# Fitting a nanobody to a Nitrospira NTF2 family protein

How does a binder cover an oily surface while still satisfying the polar groups around it? The site on this target, a nuclear transport factor 2 family protein from unclassified Nitrospira, poses that problem by mixing phenylalanines and leucines with lysines, serines and loop backbone. Every structure and binding outcome here is a computer prediction, and none has been measured.

Target sequence: MNAALMDAKQLASRYMHIVFENGDLDELYQIFHPALQFEGPLFKFASAEEYIEALKNSPPEHFGYEMIYAFEHDTTTCLIYRFTKPGVTTTMAQTFEVHHNRITHIHLIFDSSALQT

Starting nanobody: QVQLVESGGGLVQAGGSLRLSCAASRRTISAFTIAWFRQAPGKEREFVAKILWGGGDITYGDSVKGRFTISRDNAEYLVYLQMDSLKPEDTAVYYCAAINGLSLLFGSGDWAYWGQGTQVTVSS

Backbone model:
């Protein structure tokens, strides 16, 4: 694998490992563009630093995912996966747009009512 | 941090209406989800409604759907709960709560900030 030519699918897979598989969150600085835009139903971020610091302050615990589909189109990868944590199961769609070997945009889509008790 | 203050509670006849307000700290409001909960004496706390500040999703508890409306005023950092067609079983202390959306998804999901509550009493 040529690190200078990592595509959107490879970067998205790296992201999933870091965030969902107890990776080193500081490695996200290596795959995010500094001006990363993250949009989701529960939160939005306008920079890599903002998102990474938020992850460090609310670290993931006791959850998993099961990949269902991975689609690619041009510079974008879309992952469809089943997210699980205690008491919660929901299907997520998450897109990763990549420019110059960095993720620049993430959209996360899921039914946020699945997180209420 | 986030400070929450509820107002608007009181005594109302069955069938009546009240509007509760939750004043939230402006400092971090765009990253937070704001919710109303209620608790009657001797009962478990019950989810009433929530609103995602940055992205617009609104959710209601089944017991209040169709009668209660949650809304927000971003300029004033206020969240409202309009309660119509009130019933005696709506009698409770109503709490405003806030959570960072990332903690709701990736963390324990525990609501981090709570107001002191406002009493709503619905008489028959």
């Amino acid at each position: 694998m040529n690190a200078a030519l990592m595509d959107a699918k490879q970067l998205a897979s790296r992201y999933m490992h870091i965030v969902f598989e107890n990776g080193d969150l500081d490695e996200l600085y290596q795959i995010f563009h500094p001006a990363l835009q993250f949009e989701g139903p529960l939160f939005k971020f306008a920079s890599a630093e903002e998102y990474i610091e938020a992850l460090k302050n609310s670290p993931p615990e006791h959850f998993g995912y099961e990949m269902i589909y991975a689609f690619e189109h041009d510079t974008t990868t879309c992952l469809i996966y089943r997210f699980t944590k205690p008491g919660v199961t929901t299907t997520m769609a998450q897109t990763f747009e990549v420019h110059h070997n960095r993720i620049t945009h993430i959209h996360l889509i899921f039914d946020s009512s699945a997180l209420q008790t | 941090q986030v400070q929450l203050v509820e107002s608007g509670g009181g005594l109302v006849q069955a069938g009546g209406s009240l509007r509760l307000s939750c004043a939230a700290s402006r400092r971090t409001i765009s990253a937070f989800t704001i919710a109303w909960f209620r608790q009657a004496p001797g009962k478990e706390r019950e989810f009433v409604a929530k609103i995602l500040w940055g992205g617009g999703d609104i959710t209601y508890g089944d017991s209040v759907k169709g009668r209660f409306t949650i809304s927000r005023d971003n300029a004033e950092y206020l969240v409202y709960l309009q309660m119509d067609s009130l019933k005696p079983e709506d009698t409770a202390v109503y709490y405003c709560a806030a959570i960072n959306g990332l903690s709701l998804l990736f963390g324990s999901g525990d609501w981090a900030y709570w107001g002191q509550g406002t009493q709503v009493t619905v008489s028959s």

Numbering is sequential along each chain, with no antibody scheme applied. All edits are to the binder, mostly in its binding loops (CDRs). Each variant is compared with the current lead, the best design so far, which at first is the starting nanobody.

## CDR3 and the surrounding loops

What happens with Thr33Arg in CDR1, Lys50Gly in CDR2, and Gly101Pro and Leu105Gly in CDR3?

Prediction: The variant is less likely to bind, by the model. Binder Leu105 rests against target Phe43, Phe83 and Leu115, and its backbone hydrogen-bonds to target Lys85. The other edited residues only graze the target. Losing the leucine may matter, but the variant cannot be placed reliably enough to tell.

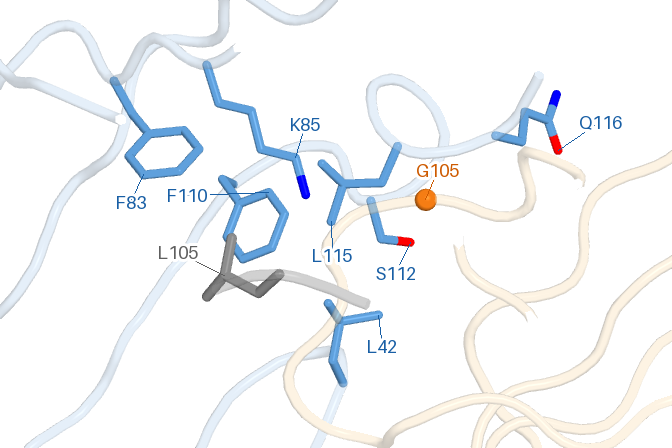
Leu105Gly overlaid on the earlier design's pose, with the old side chain gray, the new one orange, and target residues including Phe83, Lys85 and Leu115 blue. Each close-up shows one of several predicted models, with close polar atoms joined by dashes; only those that persist from model to model count as bonds in the text.

What about Thr59Val in CDR2, with Leu102Ser and Leu105Val in CDR3?

Prediction: These edits are predicted to be tolerated, and the current lead stays. Binder Thr59 lies against target Gln116, and binder Leu102 against target Phe43, Ala54 and Leu55. Shrinking both leucines should remove nonpolar surface, so the old contacts do not explain the result, and the new placement is uncertain.

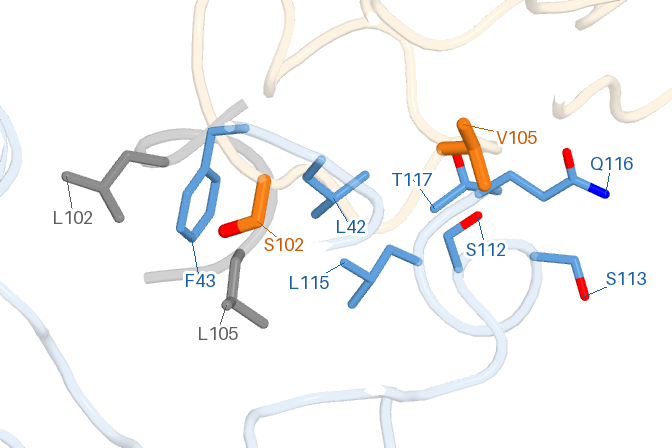
Leu102Ser and Leu105Val on the earlier pose, with target Leu42, Phe43 and Leu115.

How does Gly54Trp in CDR2 fare alongside Leu102Val, Ser103Arg and Phe106Tyr in CDR3?

Prediction: The set is expected to reduce affinity. Binder Phe106 nestles among target Val19, Phe20, Leu55, Pro60 and Phe63, where a tyrosine hydroxyl might lack a partner. Binder Gly54 and Ser103 merely brush target Lys44 and Ser58, respectively. Without a dependable new structure, the cause stays open.

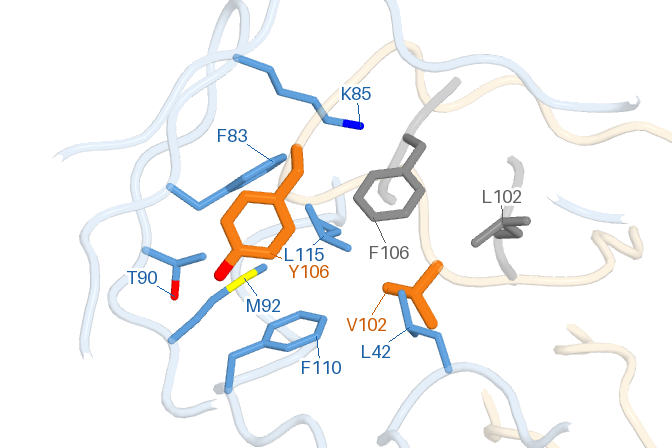
Phe106Tyr and Leu102Val on the earlier pose, with target Phe83, Met92 and Phe110.

What if CDR3 takes Leu102Tyr, Leu104Asp and Leu105Ile?

Prediction: Binding is predicted to diminish. Binder Leu104 meets target Leu42 and Leu115, with a backbone hydrogen bond to target Lys85. Aspartate could pay a price for shedding water beside those leucines, although its position is unresolved and its neighbors change too.

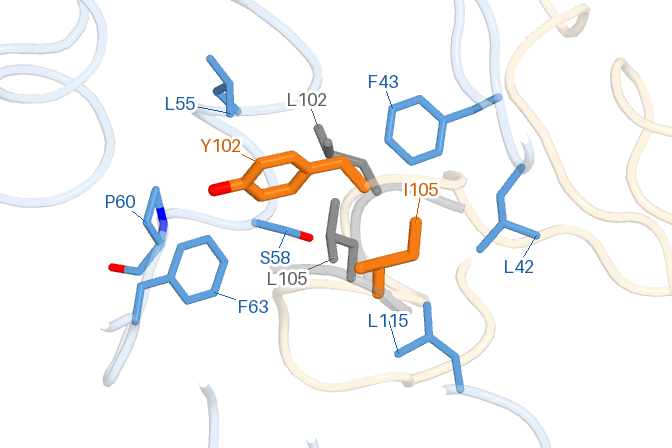
Leu105Ile and Leu102Tyr, with target Phe43, Leu55 and Phe63.

What does Ser108Asn do alone in CDR3?

Prediction: Expected affinity is essentially unchanged, so the current lead keeps serine. Neither side chain makes lasting contact with the target, which fits a neutral exchange of small polar groups.

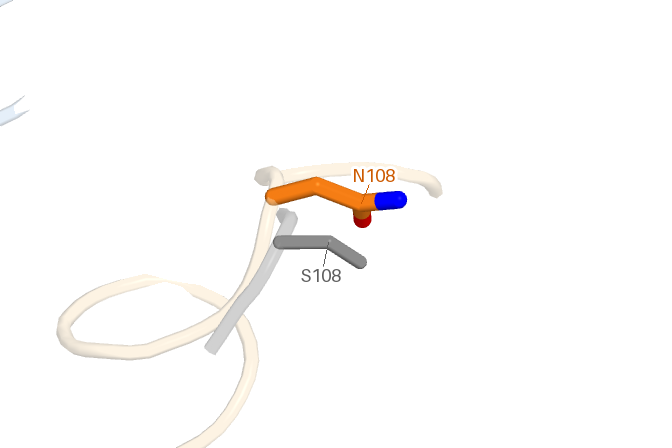
Ser108Asn, with no target residue near enough to draw.

How about Asp57Lys in CDR2, with Ser103Asn and Phe106His in CDR3?

Prediction: This combination is predicted to be damaging. Binder Asp57 hydrogen-bonds to target Ser112, and lysine cannot accept such a bond. Histidine also makes binder position 106 more polar. Either could contribute, but the model settles on no clear arrangement.

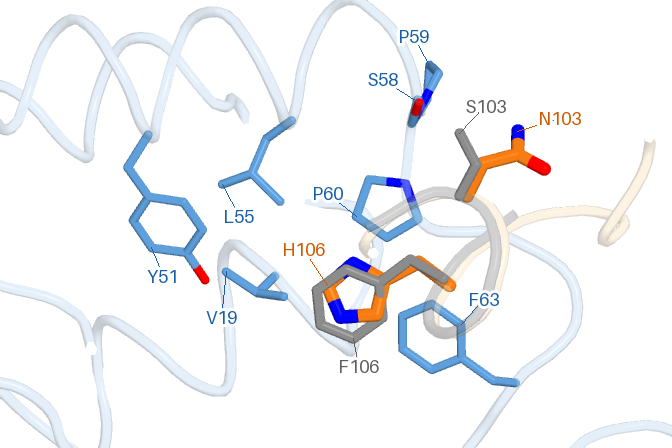
Phe106His and Ser103Asn, with target Val19, Leu55, Ser58 and Phe63.

## CDR2 and CDR3 around target Pro41 to Phe43

What follows from Leu52Val, Gly54Phe and Thr59Trp in CDR2, plus Leu105Phe in CDR3?

Prediction: By the model, binding becomes less likely. Binder Leu52 leans on target Pro41 and Leu42. Valine shortens its reach while the other edits add bulky rings. The resulting fit is unknown, but added hydrophobic bulk does not appear sufficient.

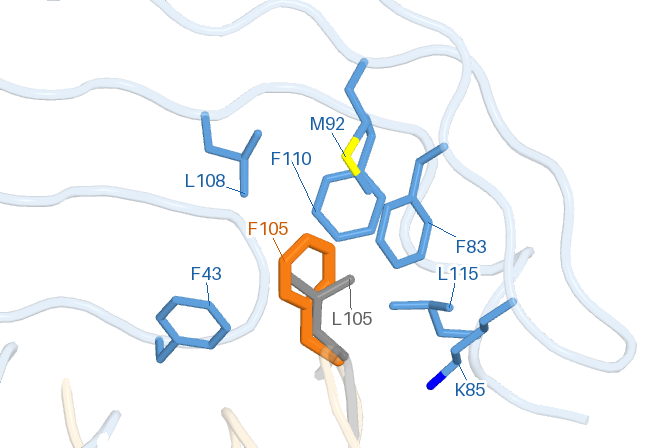
Leu105Phe, with target Phe43, Phe83, Met92 and Phe110.

How do Leu52Ile and Trp53Ile in CDR2 combine with Gly101Ala and Ser103Pro in CDR3?

Prediction: They are expected to reduce affinity. Binder Trp53 has no persistent target partner, and binder Gly101 only skims target Leu42 and Phe43. Replacing glycine and adding proline both restrict a backbone, so CDR3 may change shape, though no trustworthy structure confirms this.

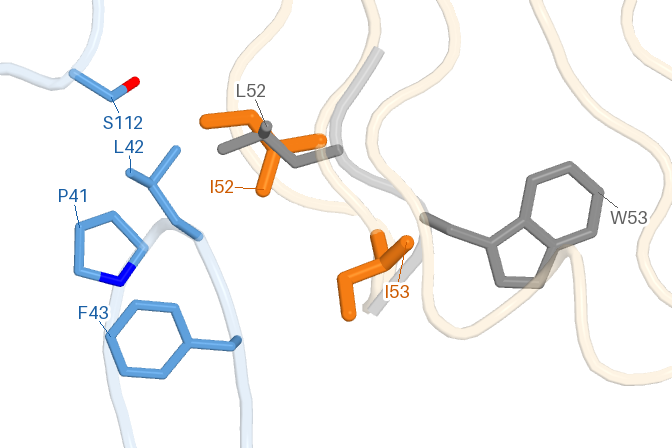
Leu52Ile and Trp53Ile on the earlier pose, with target Pro41, Leu42 and Phe43.

What comes of Leu52Phe in CDR2 with Ser103Phe, Leu105Lys and Phe106Tyr in CDR3?

Prediction: The edits are predicted to diminish binding. If the loop stayed put, binder Lys105 would bring a charge toward target Phe43 and Phe83, and binder Tyr106 would add a hydroxyl to another oily patch. This is inferred from the old contacts, as the new ones are uncertain.

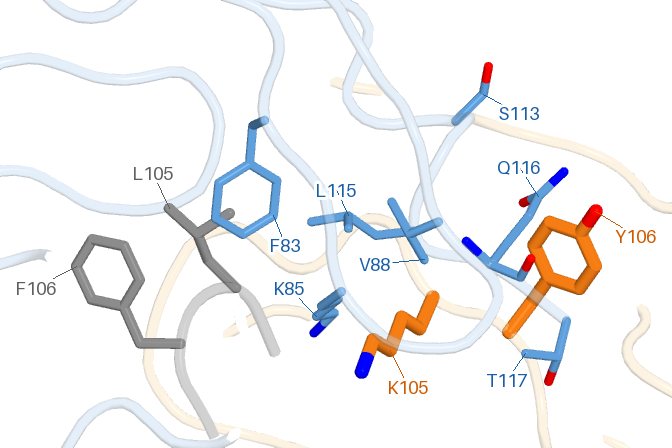
Phe106Tyr and Leu105Lys on the earlier pose, with target Phe83, Lys85 and Leu115.

And what of Gly101Met, Leu104Glu and Phe106Val, all in CDR3?

Prediction: The variant is less likely to bind, by the model, so the starting nanobody remains the current lead. Glutamate replaces a leucine that meets target Leu42 and Leu115, while valine offers less surface than phenylalanine. Both are plausible costs, but the variant's geometry is unsettled.

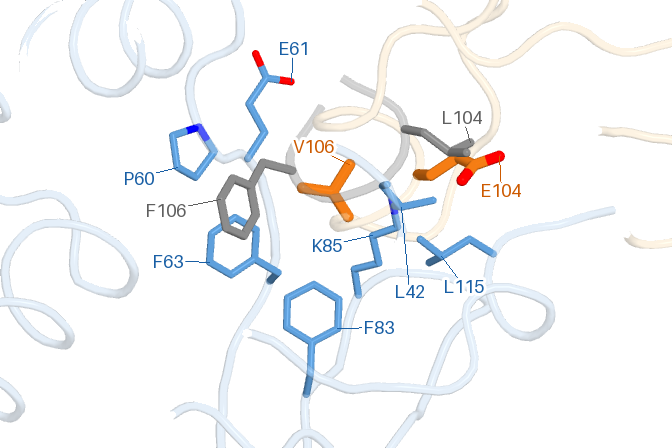
Phe106Val and Leu104Glu on the earlier pose, with target Leu42, Phe63 and Leu115.

## The target loop around Phe43 and Lys44

What is the effect of Ala31Asn in CDR1, with Leu102Ile and Ser108Asn in CDR3?

Prediction: The edits are expected to enhance affinity greatly, and all enter the current lead. Where binder Ala31 only grazes target Leu42, Asn31 lies against target Phe43 and hydrogen-bonds to the backbone of target Lys44. Binder Ile102 keeps the leucine's partners and adds target Phe45 and Tyr51, suggesting that its branching suits this aromatic patch.

Binder Asn108 still has no stable partner. Elsewhere, binder Lys50 and Thr59 gain hydrogen bonds to target Ser112, and binder Asp57 meets target Pro41. Since Ser108Asn alone is neutral, the other edits probably supply the gain, but their shares cannot be separated.

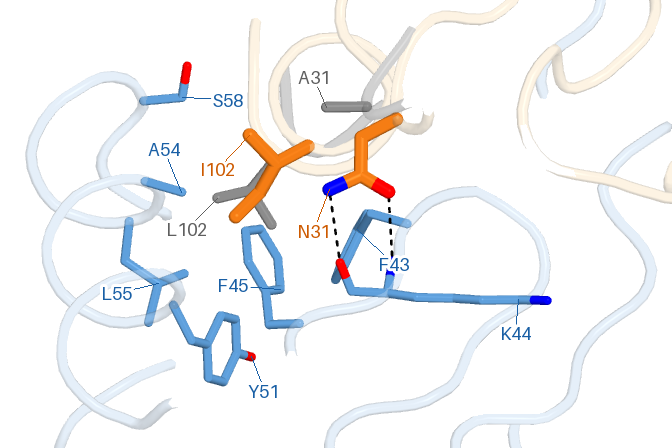
Leu102Ile and Ala31Asn, with target Phe43, Lys44, Phe45 and Tyr51.

What does Gly54Leu do in CDR2?

Prediction: It is predicted to boost binding and is carried forward. In the preceding lead, binder Gly54 has no lasting contact, whereas leucine reaches target Phe43 and Lys44, plausibly covering the ring and the lysine's hydrocarbon stem. Binder Leu52 also gains contact with target Pro41. This packing apparently outweighs the loss of the contacts just acquired by binder Lys50, Asp57 and Thr59.

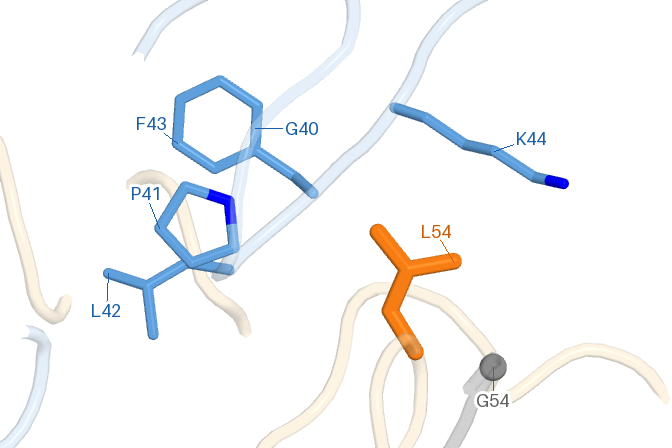
Gly54Leu, with target Pro41, Phe43 and Lys44.

What about Gly55Phe, next door in CDR2?

Prediction: Affinity is expected to fall, and the edit is dropped. Binder Gly55 brushes target Pro41, and the ring only skims target Glu39, Gly40 and Pro41. Although binder Phe106 gains contact with target Pro60, the new ring may be too exposed to repay its bulk.

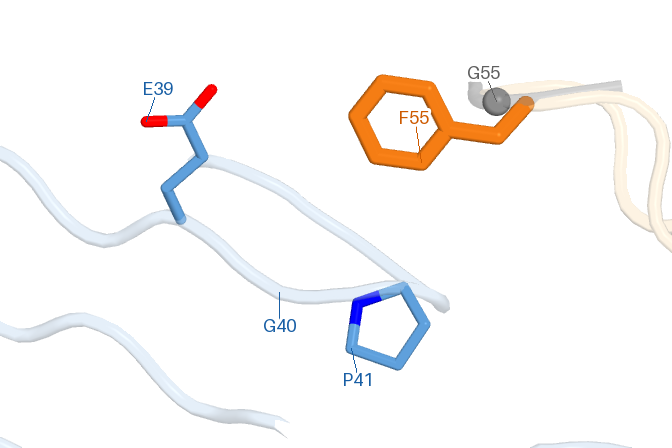
Gly55Phe, with target Glu39, Gly40 and Pro41.

## Between target Leu42 and Leu115

How does the binder fare with Thr28Leu in CDR1, Leu52Ile and Gly55Asn in CDR2, and Leu104Val in CDR3?

Prediction: The set is predicted to be advantageous and joins the current lead. Binder Val104 preserves the contacts with target Leu42 and Leu115 and the backbone bond to target Lys85. Binder Ile52 keeps target Leu42 but releases Pro41. Binder Asn55 lightly touches target Pro41 and Ser112, and binder position 28 remains without a regular partner.

Meanwhile, binder Thr59 loses target Gln116, and binder Leu105 loses target Met92 and Phe110. The contacts do not explain this gain.

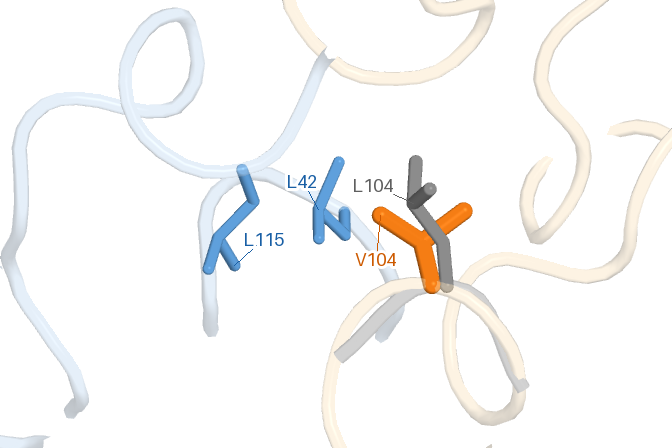
Leu104Val, with target Leu42 and Leu115.

What happens with Ile52Glu in CDR2, plus Val104Glu and Leu105Phe in CDR3?

Prediction: These edits are predicted to be severely damaging, and none is kept. Binder Glu52 retains target Leu42 and adds a hydrogen bond to target Ser112. Binder Phe105 keeps the leucine's partners and adds target Met92, Leu108 and Phe110. Binder Asn55 bonds to the backbone of target Pro41, and binder Phe106 gains target Pro60.

However, binder Glu104 loses target Leu115 while keeping its other contacts, and binder Asp57 and Gly107 lose their hydrogen bonds to target Ser112 and Lys85, respectively. Two carboxylates beside target Leu42 may cost more in lost hydration than the new contacts repay, though no edit is isolated.

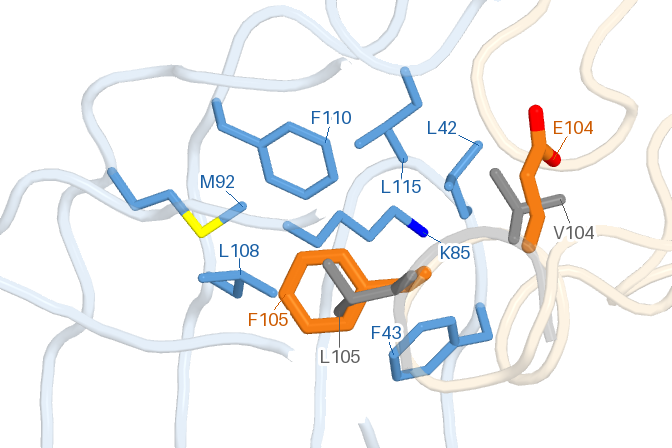
Leu105Phe and Val104Glu, with target Leu42, Lys85, Met92, Phe110 and Leu115.

## The whole interface

The best design overall carries Thr28Leu, Ala31Asn, Leu52Ile, Gly54Leu, Gly55Asn, Leu102Ile, Leu104Val and Ser108Asn. By the model, it is far more likely to bind than the starting nanobody, and its interface is predicted with confidence.

Final nanobody: QVQLVESGGGLVQAGGSLRLSCAASRRLISNFTIAWFRQAPGKEREFVAKIIWLNGDITYGDSVKGRFTISRDNAEYLVYLQMDSLKPEDTAVYYCAAINGISVLFGNGDWAYWGQGTQVTVSS

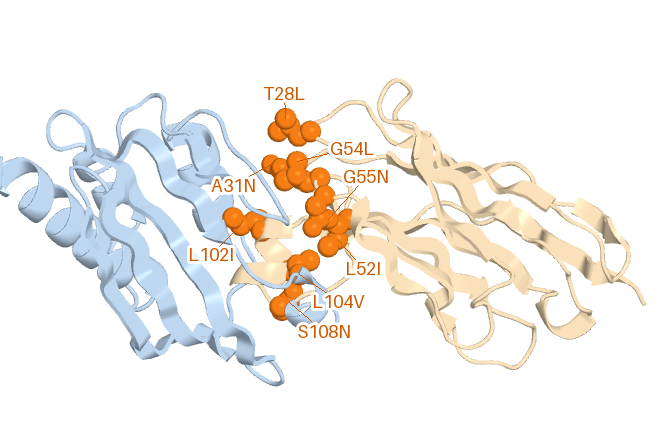
The final complex, with the target pale blue, the binder pale orange, and side chains that differ from the start as orange spheres.

The predictions favor a hydrophobic CDR3. Binder Ile102 covers target Phe43, Tyr51, Ala54 and Leu55, while binder Val104 and Leu105 together meet target Leu42, Phe43, Phe83 and Leu115. Binder Phe106 supplies a nonpolar ring for target Val19, Phe20, Leu55 and Phe63. In CDR2, aliphatic Ile52 and Leu54 extend the coverage along target Leu42 to Lys44, with Leu54 supported by a single-edit comparison.

Polar groups are favored where they have partners: binder Asn31 with the backbone of target Lys44, binder Asp57 with target Ser112, and the CDR3 backbone with target Lys85 and Ser58.

The predictions discourage phenylalanine at binder position 55. More tentatively, because these edits come in groups, they also discourage charges at binder positions 52, 104 and 105, and replacing binder Gly101 or Phe106. Overall, they favor closely fitted nonpolar side chains bordered by satisfied hydrogen bonds.